The target is a START-like domain-containing protein from Bacteroidales.

Target sequence: MNKKMLTIEYPIRNASISVLWNSVGTALGLSEWFADVVTVAGNEYTFAWDDNEQTAILIDKKPNSFIRFQWAEDMNATAFFEIKISKEAITRGITLVVTDFANPDEMDDLKLLWDKQINELKRKIGI

Starting binder sequence: MDEEFIKLVSRFFKDREQRAKFEDYIFNNGPGGIDAEEFGVNDPDDKRRFRLLVRFFVLLRREQ

In silico complex, binder last:
């Protein structure tokens, strides 16, 4: 089973790094757009969608920069999902960079899901 | 229902009977308490895709 990396860039307008971090880097923020309920116990994050729960392990985070998770069901140590806030040096534009892993036949579906999730984020913060 | 969701369901469930069972359940009852194994989904990788399908449905329902 050899999952492949998917990287998606979402240019962000009219939001500061701190606003974005509050949305992607906190359980409260994630509960506003990513999942219906987010419960945290240590490094375990439980995300719920209409009572369907999925547990992820927080692998690493750096405030105002990125948060990285691994779904508890993933047996492959290289698989993770990550949301990163990137600021371009020349344009000073802000981009959310999503990294995830999927089998080749899942890649289009996973991208569609992330597109919908990021659109929900934008709607929730007014951009 | 969203055309994108219908396409995803059709790609995921190749067996017509399992697809119809899933569609009937989720449109009449919603995704709460849904169990992949009840729809013939037993392989771990397919279970992950099944959960992504459920997340997609929830998002589409919230857009209405």

All structures and binding changes here come from a computational model assessing predicted interfaces, not from measurement.

## Design 1

Q: What does Leu8Lys, in helix 1, do to the starting binder?

A: The modelled interface is about as good as before. Leucine rests against target Asp109, and lysine keeps that contact while adding a salt bridge. Binder Arg61, however, loses its bridge to target Asp50, which may cancel the gain. The starting design remains the incumbent, the best so far.

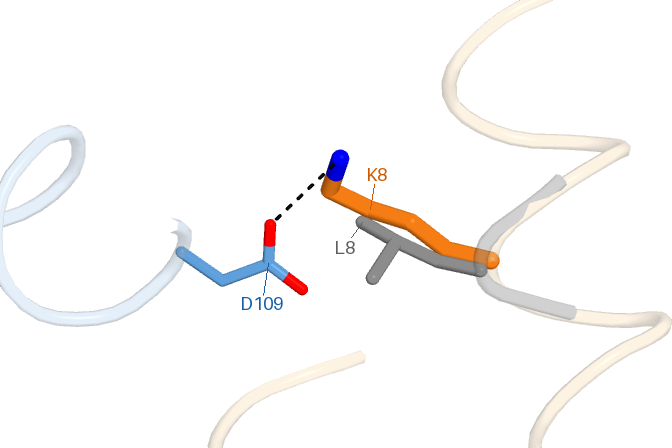
Leu8Lys beside target Asp109, with the old side chain gray, the new one orange and target residues blue. Each close-up shows one of several predicted models, with close polar atoms joined by dashes; the discussion ignores those that don't recur across predictions.

## Design 2

Q: How does the binder fare with Gly32Ala/Ile34Leu in its loop?

A: It is expected to be a stronger binder. Gly32 grazes target Asp50 and Asn52, whereas alanine grazes Asp50 and Asp51; residue 34 brushes Asn52 either way. Binder Phe56 and Glu63 gain packing against target Asp109 and Lys116, respectively. Alanine may stiffen the loop, but neither swap is tested alone. Both enter the incumbent.

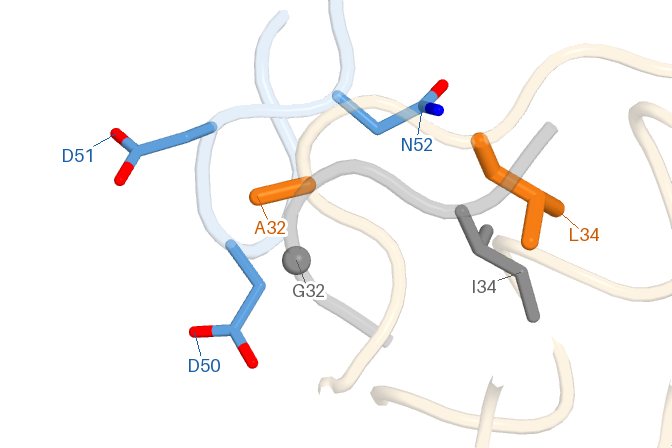
Gly32Ala/Ile34Leu with target Asp50, Asp51 and Asn52.

## Design 3

Q: What follows from Arg11Tyr in helix 1?

A: The modelled interface deteriorates. Arginine forms a salt bridge with target Asp109, which neutral tyrosine cannot do. The missing charge is a plausible cause, although the new design cannot be placed reliably enough to read its contacts. Arg11 stays.

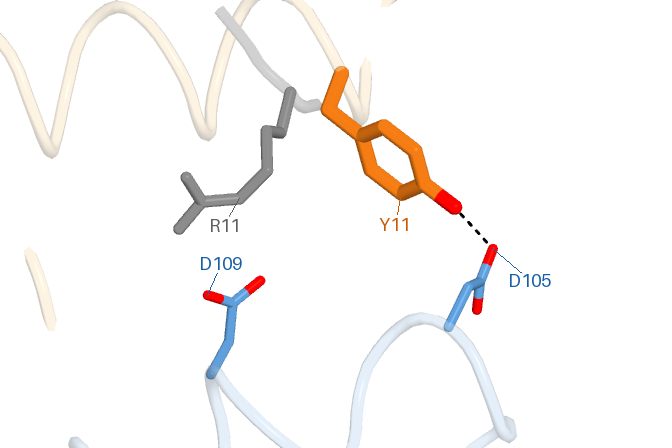
Arg11Tyr with target Asp105 and Asp109.

## Design 4

Q: Arg55Ser shortens a side chain in helix 3. What is the result?

A: A weaker binder is expected. Arginine lies against target Phe34, Trp49 and Leu113, while serine reaches only Leu113. Arginine's long chain and flat, charged tip suit aromatic neighbours, so losing that coverage probably explains the decline. The swap is dropped.

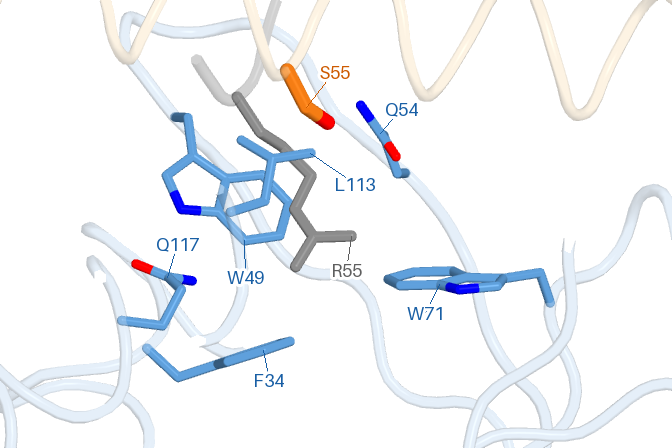
Arg55Ser among target Phe34, Trp49, Gln54 and Leu113.

## Design 5

Q: Does Asp45Ser, early in helix 3, make a difference?

A: Predicted binding is essentially unchanged. Aspartate only skims target Met1, Asn103 and Glu106, and serine only skims Lys3 and Asn103. With such light contact there seems little to gain or lose, and the incumbent stands.

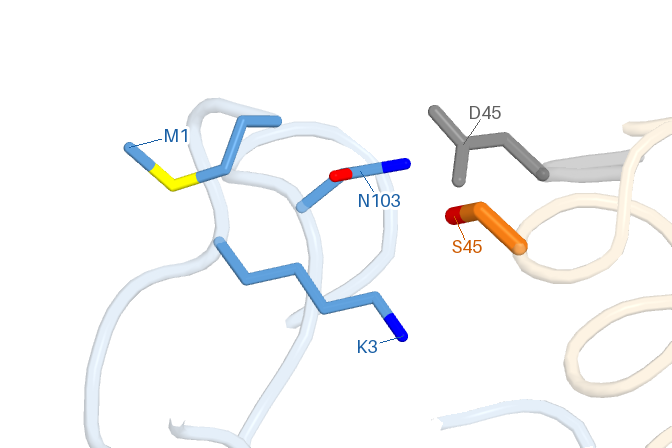
Asp45Ser near target Met1, Lys3 and Asn103.

## Design 6

Q: Glu4Gln/Leu34Ile removes a charge from helix 1 and restores an original loop residue. What happens?

A: The modelled interface holds about level. Glu4's salt bridge to target Lys116 gives way to faint contact with Leu112 and Lys116, while residue 34 still brushes target Asn52. Binder Ala32 and Arg55 gain packing on target Asp51 and Gln54, respectively, so the bridge may be either dispensable or compensated. Neither swap is kept.

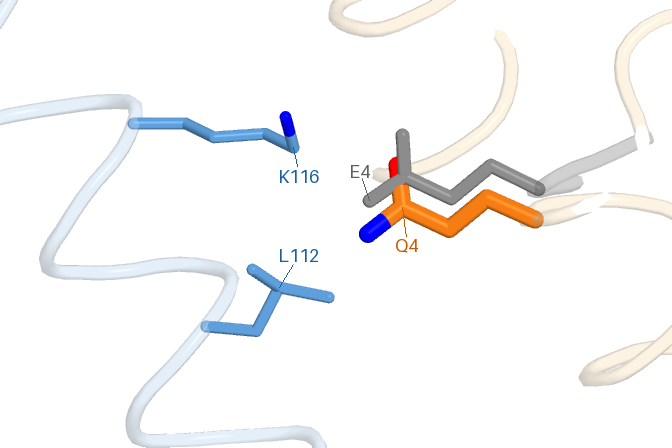
Glu4Gln with target Leu112 and Lys116.

## Design 7

Q: How does Arg49Met/Arg55His, in helix 3, compare with the incumbent?

A: This design is expected to be a weaker binder. In the incumbent, Arg49 pairs with target Asp105 and Glu106, and binder Arg55 covers target Phe34, Trp49 and Leu113. Methionine has no charge and histidine has less reach, so either could be responsible. The new pose is too uncertain to say more, and both arginines stay.

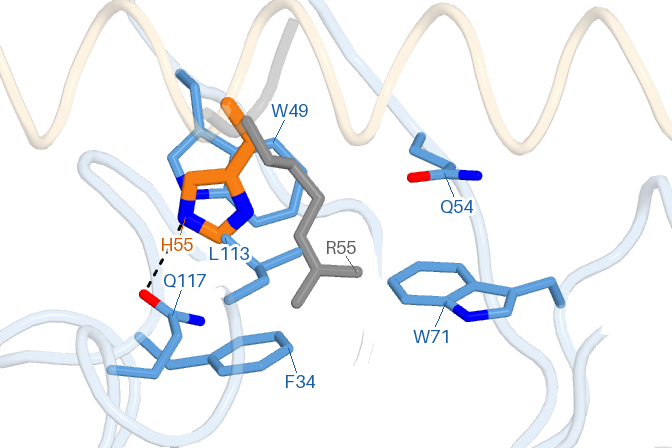
Arg55His among target Phe34, Trp49, Gln54 and Leu113.

## Design 8

Q: What comes of reversing a helix 3 charge with Arg48Glu?

A: The modelled interface deteriorates. Arginine sits near the like charge of target Lys3 but forms salt bridges with Asp74 and Glu106. Those target acids would probably repel glutamate, though no dependable pose is available to show it. The incumbent is unchanged.

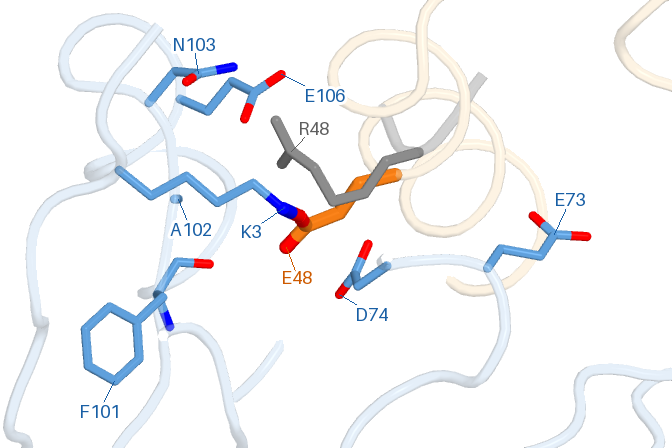
Arg48Glu with target Lys3, Glu73, Asp74 and Glu106.

## Design 9

Q: What about Glu38Asp/Arg48Ser, in the loop and helix 3?

A: The design is expected to bind about as well as the incumbent. Residue 38 has no lasting target contact in either form. Ser48 gives up arginine's bridges to target Asp74 and Glu106, but replaces a like-charge encounter with target Lys3 by a hydrogen bond. These effects may balance, and neither swap is adopted.

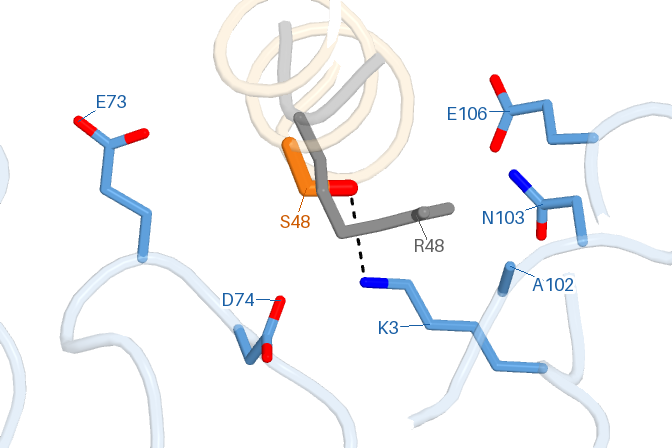
Arg48Ser with target Lys3, Glu73, Asp74 and Glu106.

## Design 10

Q: How does helix 1 respond to Arg11Lys?

A: There is no appreciable change in the modelled interface. Lysine makes the same salt bridge to target Asp109 as arginine. Set beside the tyrosine result, this suggests that positive charge matters more here than exact shape. The incumbent keeps arginine.

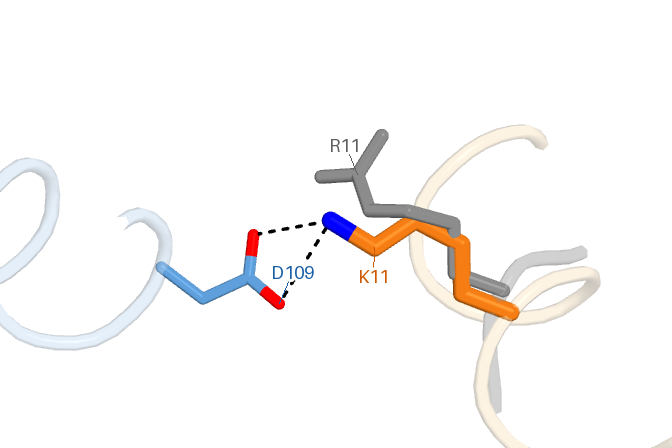
Arg11Lys beside target Asp109.

## Design 11

Q: What is the effect of Leu8Lys/Leu52Ile, spanning helices 1 and 3?

A: The modelled interface improves greatly, making this the incumbent. Lys8 exchanges leucine's packing on target Asp109 for a salt bridge, while binder Arg11 loses its own bridge there. Leu52 lightly touches target Leu110 and Leu113; isoleucine lightly touches Ala102, Glu106, Asp109 and Leu113. In the binder loop, Pro31 and Ala32 gain packing against target Asn52 and Asp51, respectively.

Leu8Lys alone made little difference to the starting binder, so branched isoleucine may adjust how the helix sits, or the swaps may cooperate. Because the loop has also changed since then, neither can take sole credit.

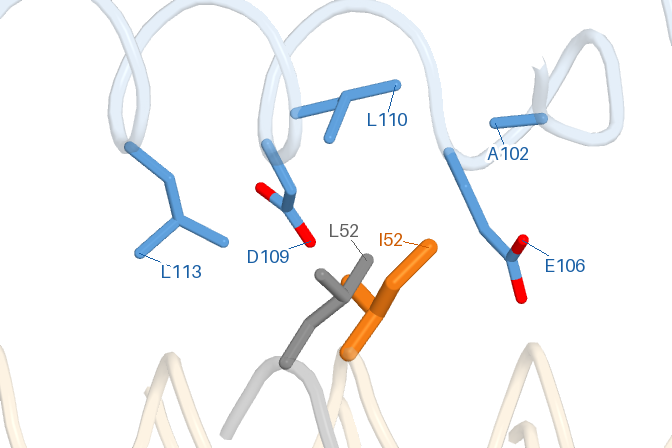
Leu52Ile with target Ala102, Glu106, Asp109, Leu110 and Leu113.

## Design 12

Q: Where does Lys47His/Leu59Val, in helix 3, leave the design?

A: It is expected to be a much weaker binder. Lys47 lies against target Glu73, which histidine hardly reaches. Binder Leu59 meets target Leu112, Leu113 and Lys116, and the shorter valine loses Leu112. Reduced charge attraction and reduced hydrophobic contact could both contribute. The pair is discarded.

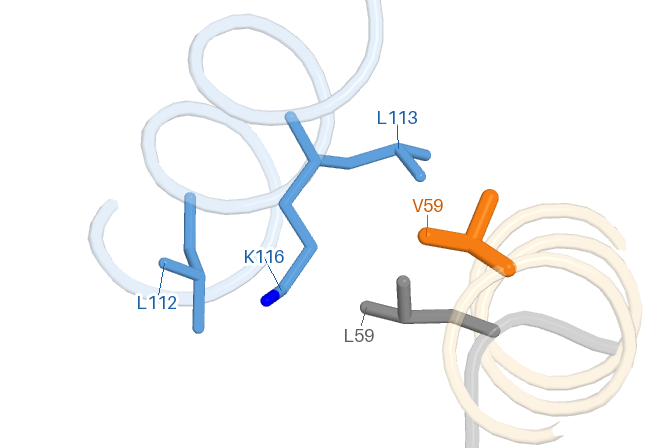
Leu59Val against target Leu112, Leu113 and Lys116.

## Design 13

Q: What happens with the neighbouring helix 3 swaps Arg55Lys/Phe56Leu?

A: The modelled interface deteriorates. Lys55 retains arginine's contact with target Trp49 and Leu113, and hydrogen-bonds to Gln54 instead of packing against it. Binder Leu56 meets target Asp109 and Leu113 as well as phenylalanine's partner, Leu112. The binder loop trades packing for backbone hydrogen bonds. These contacts do not clearly explain the decline, and neither swap is kept.

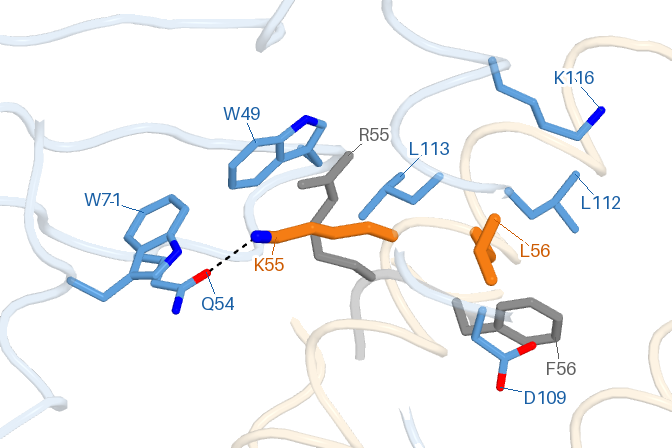
Arg55Lys/Phe56Leu with target Trp49, Gln54, Asp109, Leu112 and Leu113.

## Design 14

Q: How does Pro44Glu/Val54Thr, also in helix 3, turn out?

A: A far weaker binder is expected, so the incumbent stands. Pro44 only grazes target Glu73, while binder Val54 rests on target Asn52; the new residues cannot be placed with confidence. Glutamate might repel Glu73 or unsettle the start of the helix, and threonine puts a hydroxyl where a methyl was. Their effects cannot be separated.

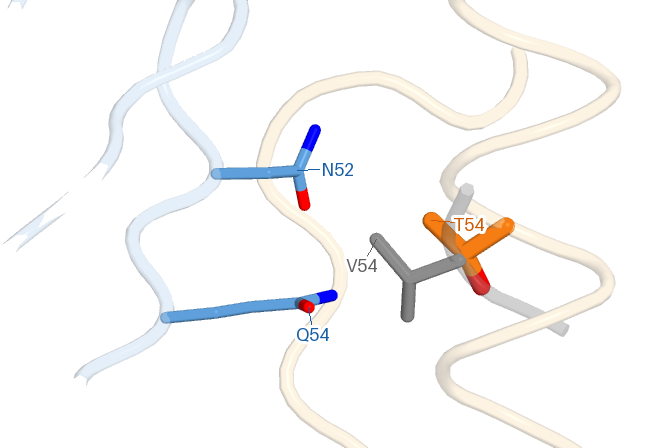
Val54Thr near target Asn52 and Gln54.

## Design 15

Q: What does Arg48Ser do alone in the present incumbent?

A: The modelled interface improves, and the swap is carried forward. Here arginine presses against target Lys3, Glu73 and Phe101 and bridges to Asp74 and Asp100. Serine instead hydrogen-bonds to Lys3, while binder Arg51 gains a backbone hydrogen bond with target Gln54.

Removing a bulky positive group beside Lys3 may outweigh the lost bridges. The same swap brought no gain alongside Glu38Asp in an earlier incumbent, so its value appears to depend on context.

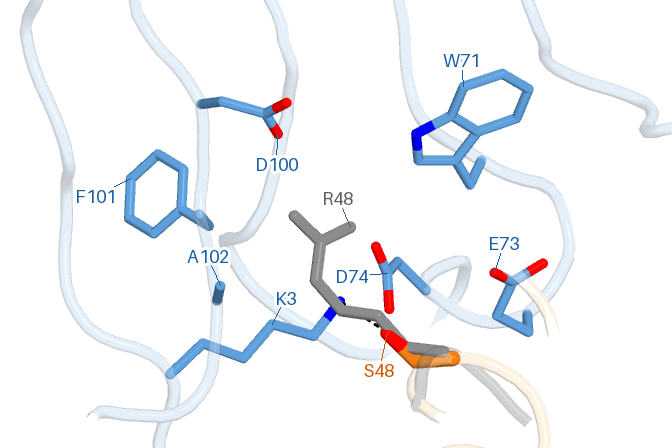
Arg48Ser with target Lys3, Glu73, Asp74, Asp100 and Phe101.

## Design 16

Q: What results from Arg49Lys/Ile52Met in helix 3?

A: The modelled interface deteriorates sharply. Lys49 keeps the salt bridge to target Asp105 but loses arginine's bridge to Glu106 and its packing on Asn103. Binder Ile52 rests on target Glu106, and methionine extends to Leu110 and Leu113 too. Arginine's broad tip may span adjacent acids better, or methionine may fit poorly despite its reach. Both swaps are rejected.

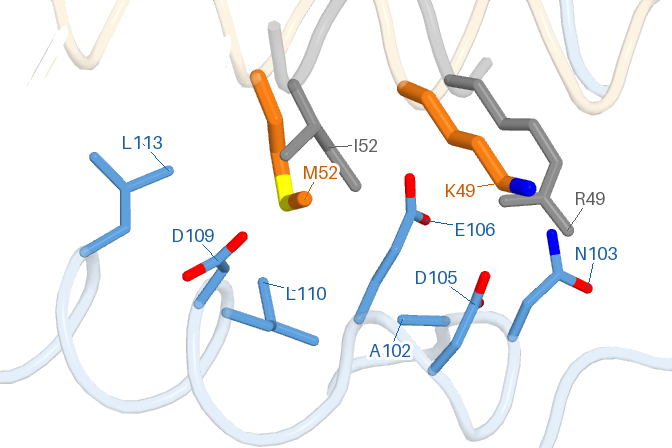
Arg49Lys/Ile52Met with target Asn103, Asp105, Glu106, Leu110 and Leu113.

## Design 17

Q: How does Leu59Ala, late in helix 3, affect the binder?

A: It is expected to be a much weaker binder. Leucine covers target Leu112, Leu113 and Lys116, whereas alanine retains only Lys116. New polar contacts elsewhere, including a bridge from binder Arg11 to target Asp109, do not make up the difference. This lone swap points to hydrophobic packing on the target leucines as important, and Leu59 stays.

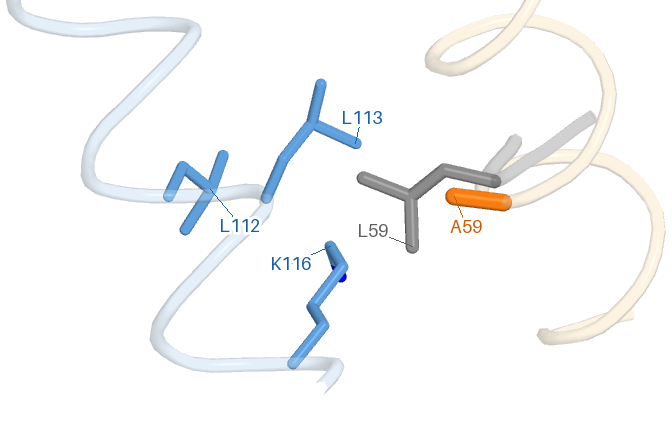
Leu59Ala against target Leu112, Leu113 and Lys116.

## Design 18

Q: And with a helix 1 swap added, as Phe12Leu/Leu59Ala?

A: Relative to the incumbent, the modelled interface again deteriorates greatly. Neither residue at position 12 makes persistent target contact, and Ala59 once more lets go of target Leu112 and Leu113. That loss is probably enough to explain the result. The design is set aside.

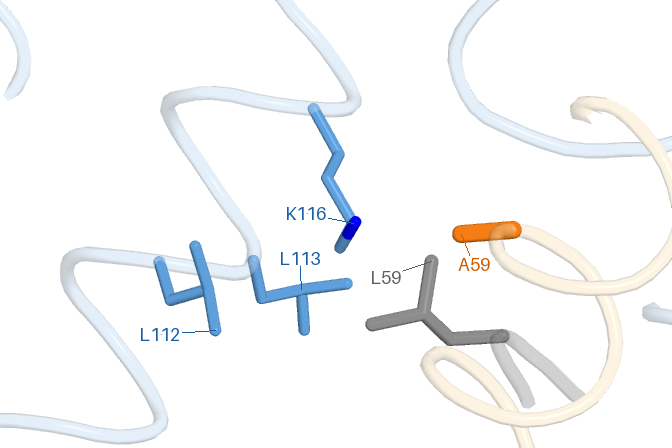
Leu59Ala with target Leu112, Leu113 and Lys116.

## Design 19

Q: What does Phe12Leu/Arg49Lys, in helices 1 and 3, produce?

A: The result is expected to be a far weaker binder. Lys49 still touches target Glu106 but lacks arginine's bridges to Asp105 and Glu106. The binder shifts, bringing its previously uninvolved position 12 against target Asp109, and binder Lys8 loses its bridge to that acid. Both designs containing Arg49Lys fare badly, which casts suspicion on it without isolating it. Neither swap is kept.

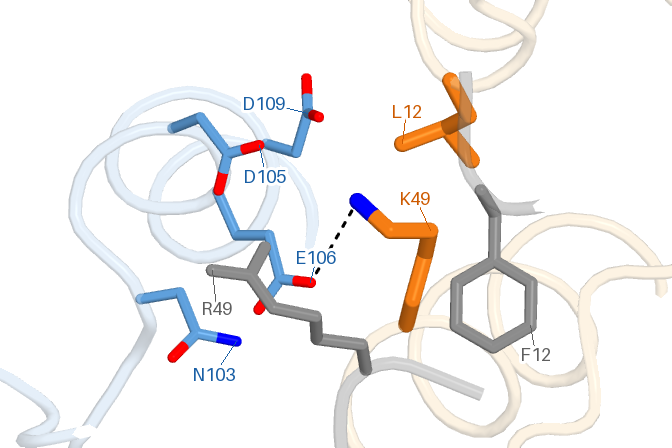
Phe12Leu/Arg49Lys with target Asn103, Asp105, Glu106 and Asp109.

## The overall picture

The best is design 15, which carries Leu8Lys/Gly32Ala/Ile34Leu/Arg48Ser/Leu52Ile and is expected to be a much stronger binder than the start.

Final binder sequence: MDEEFIKKVSRFFKDREQRAKFEDYIFNNGPAGLDAEEFGVNDPDDKSRFRILVRFFVLLRREQ

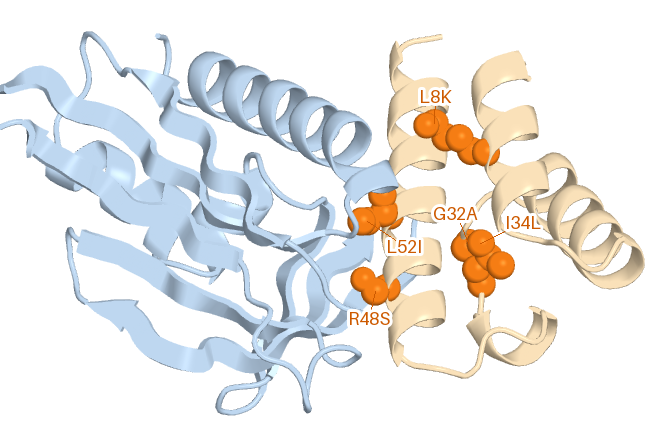
The whole final complex, with the target pale blue, the binder pale orange and side chains that differ from the start as orange spheres.

The predictions favor a binder whose helix 3 combines hydrophobic packing with positive charges facing the target's acids. The clearest preference is for a leucine-sized hydrophobic side chain at binder position 59, against target Leu112 and Leu113. Arginine is favored at position 55, along target Trp49, Gln54 and Leu113, and probably at position 49, between target Asp105 and Glu106. Binder Arg51, Arg62 and Glu63 add salt bridges, though none was varied.

Around this core, the predictions favor a positive helix 1 residue reaching target Asp109, best supplied by Lys8 together with Ile52. They also favor the Ala32/Leu34 loop beside target Asp50 to Asn52 and, in the final setting, a small polar serine at position 48 next to target Lys3.

They disfavor shrinking binder Leu59 or Arg55, an acid at position 48, and tyrosine in place of a bridging Arg11. Even conservative swaps at positions 49, 54, 55 and 56 deserve caution, although that evidence comes only from paired changes.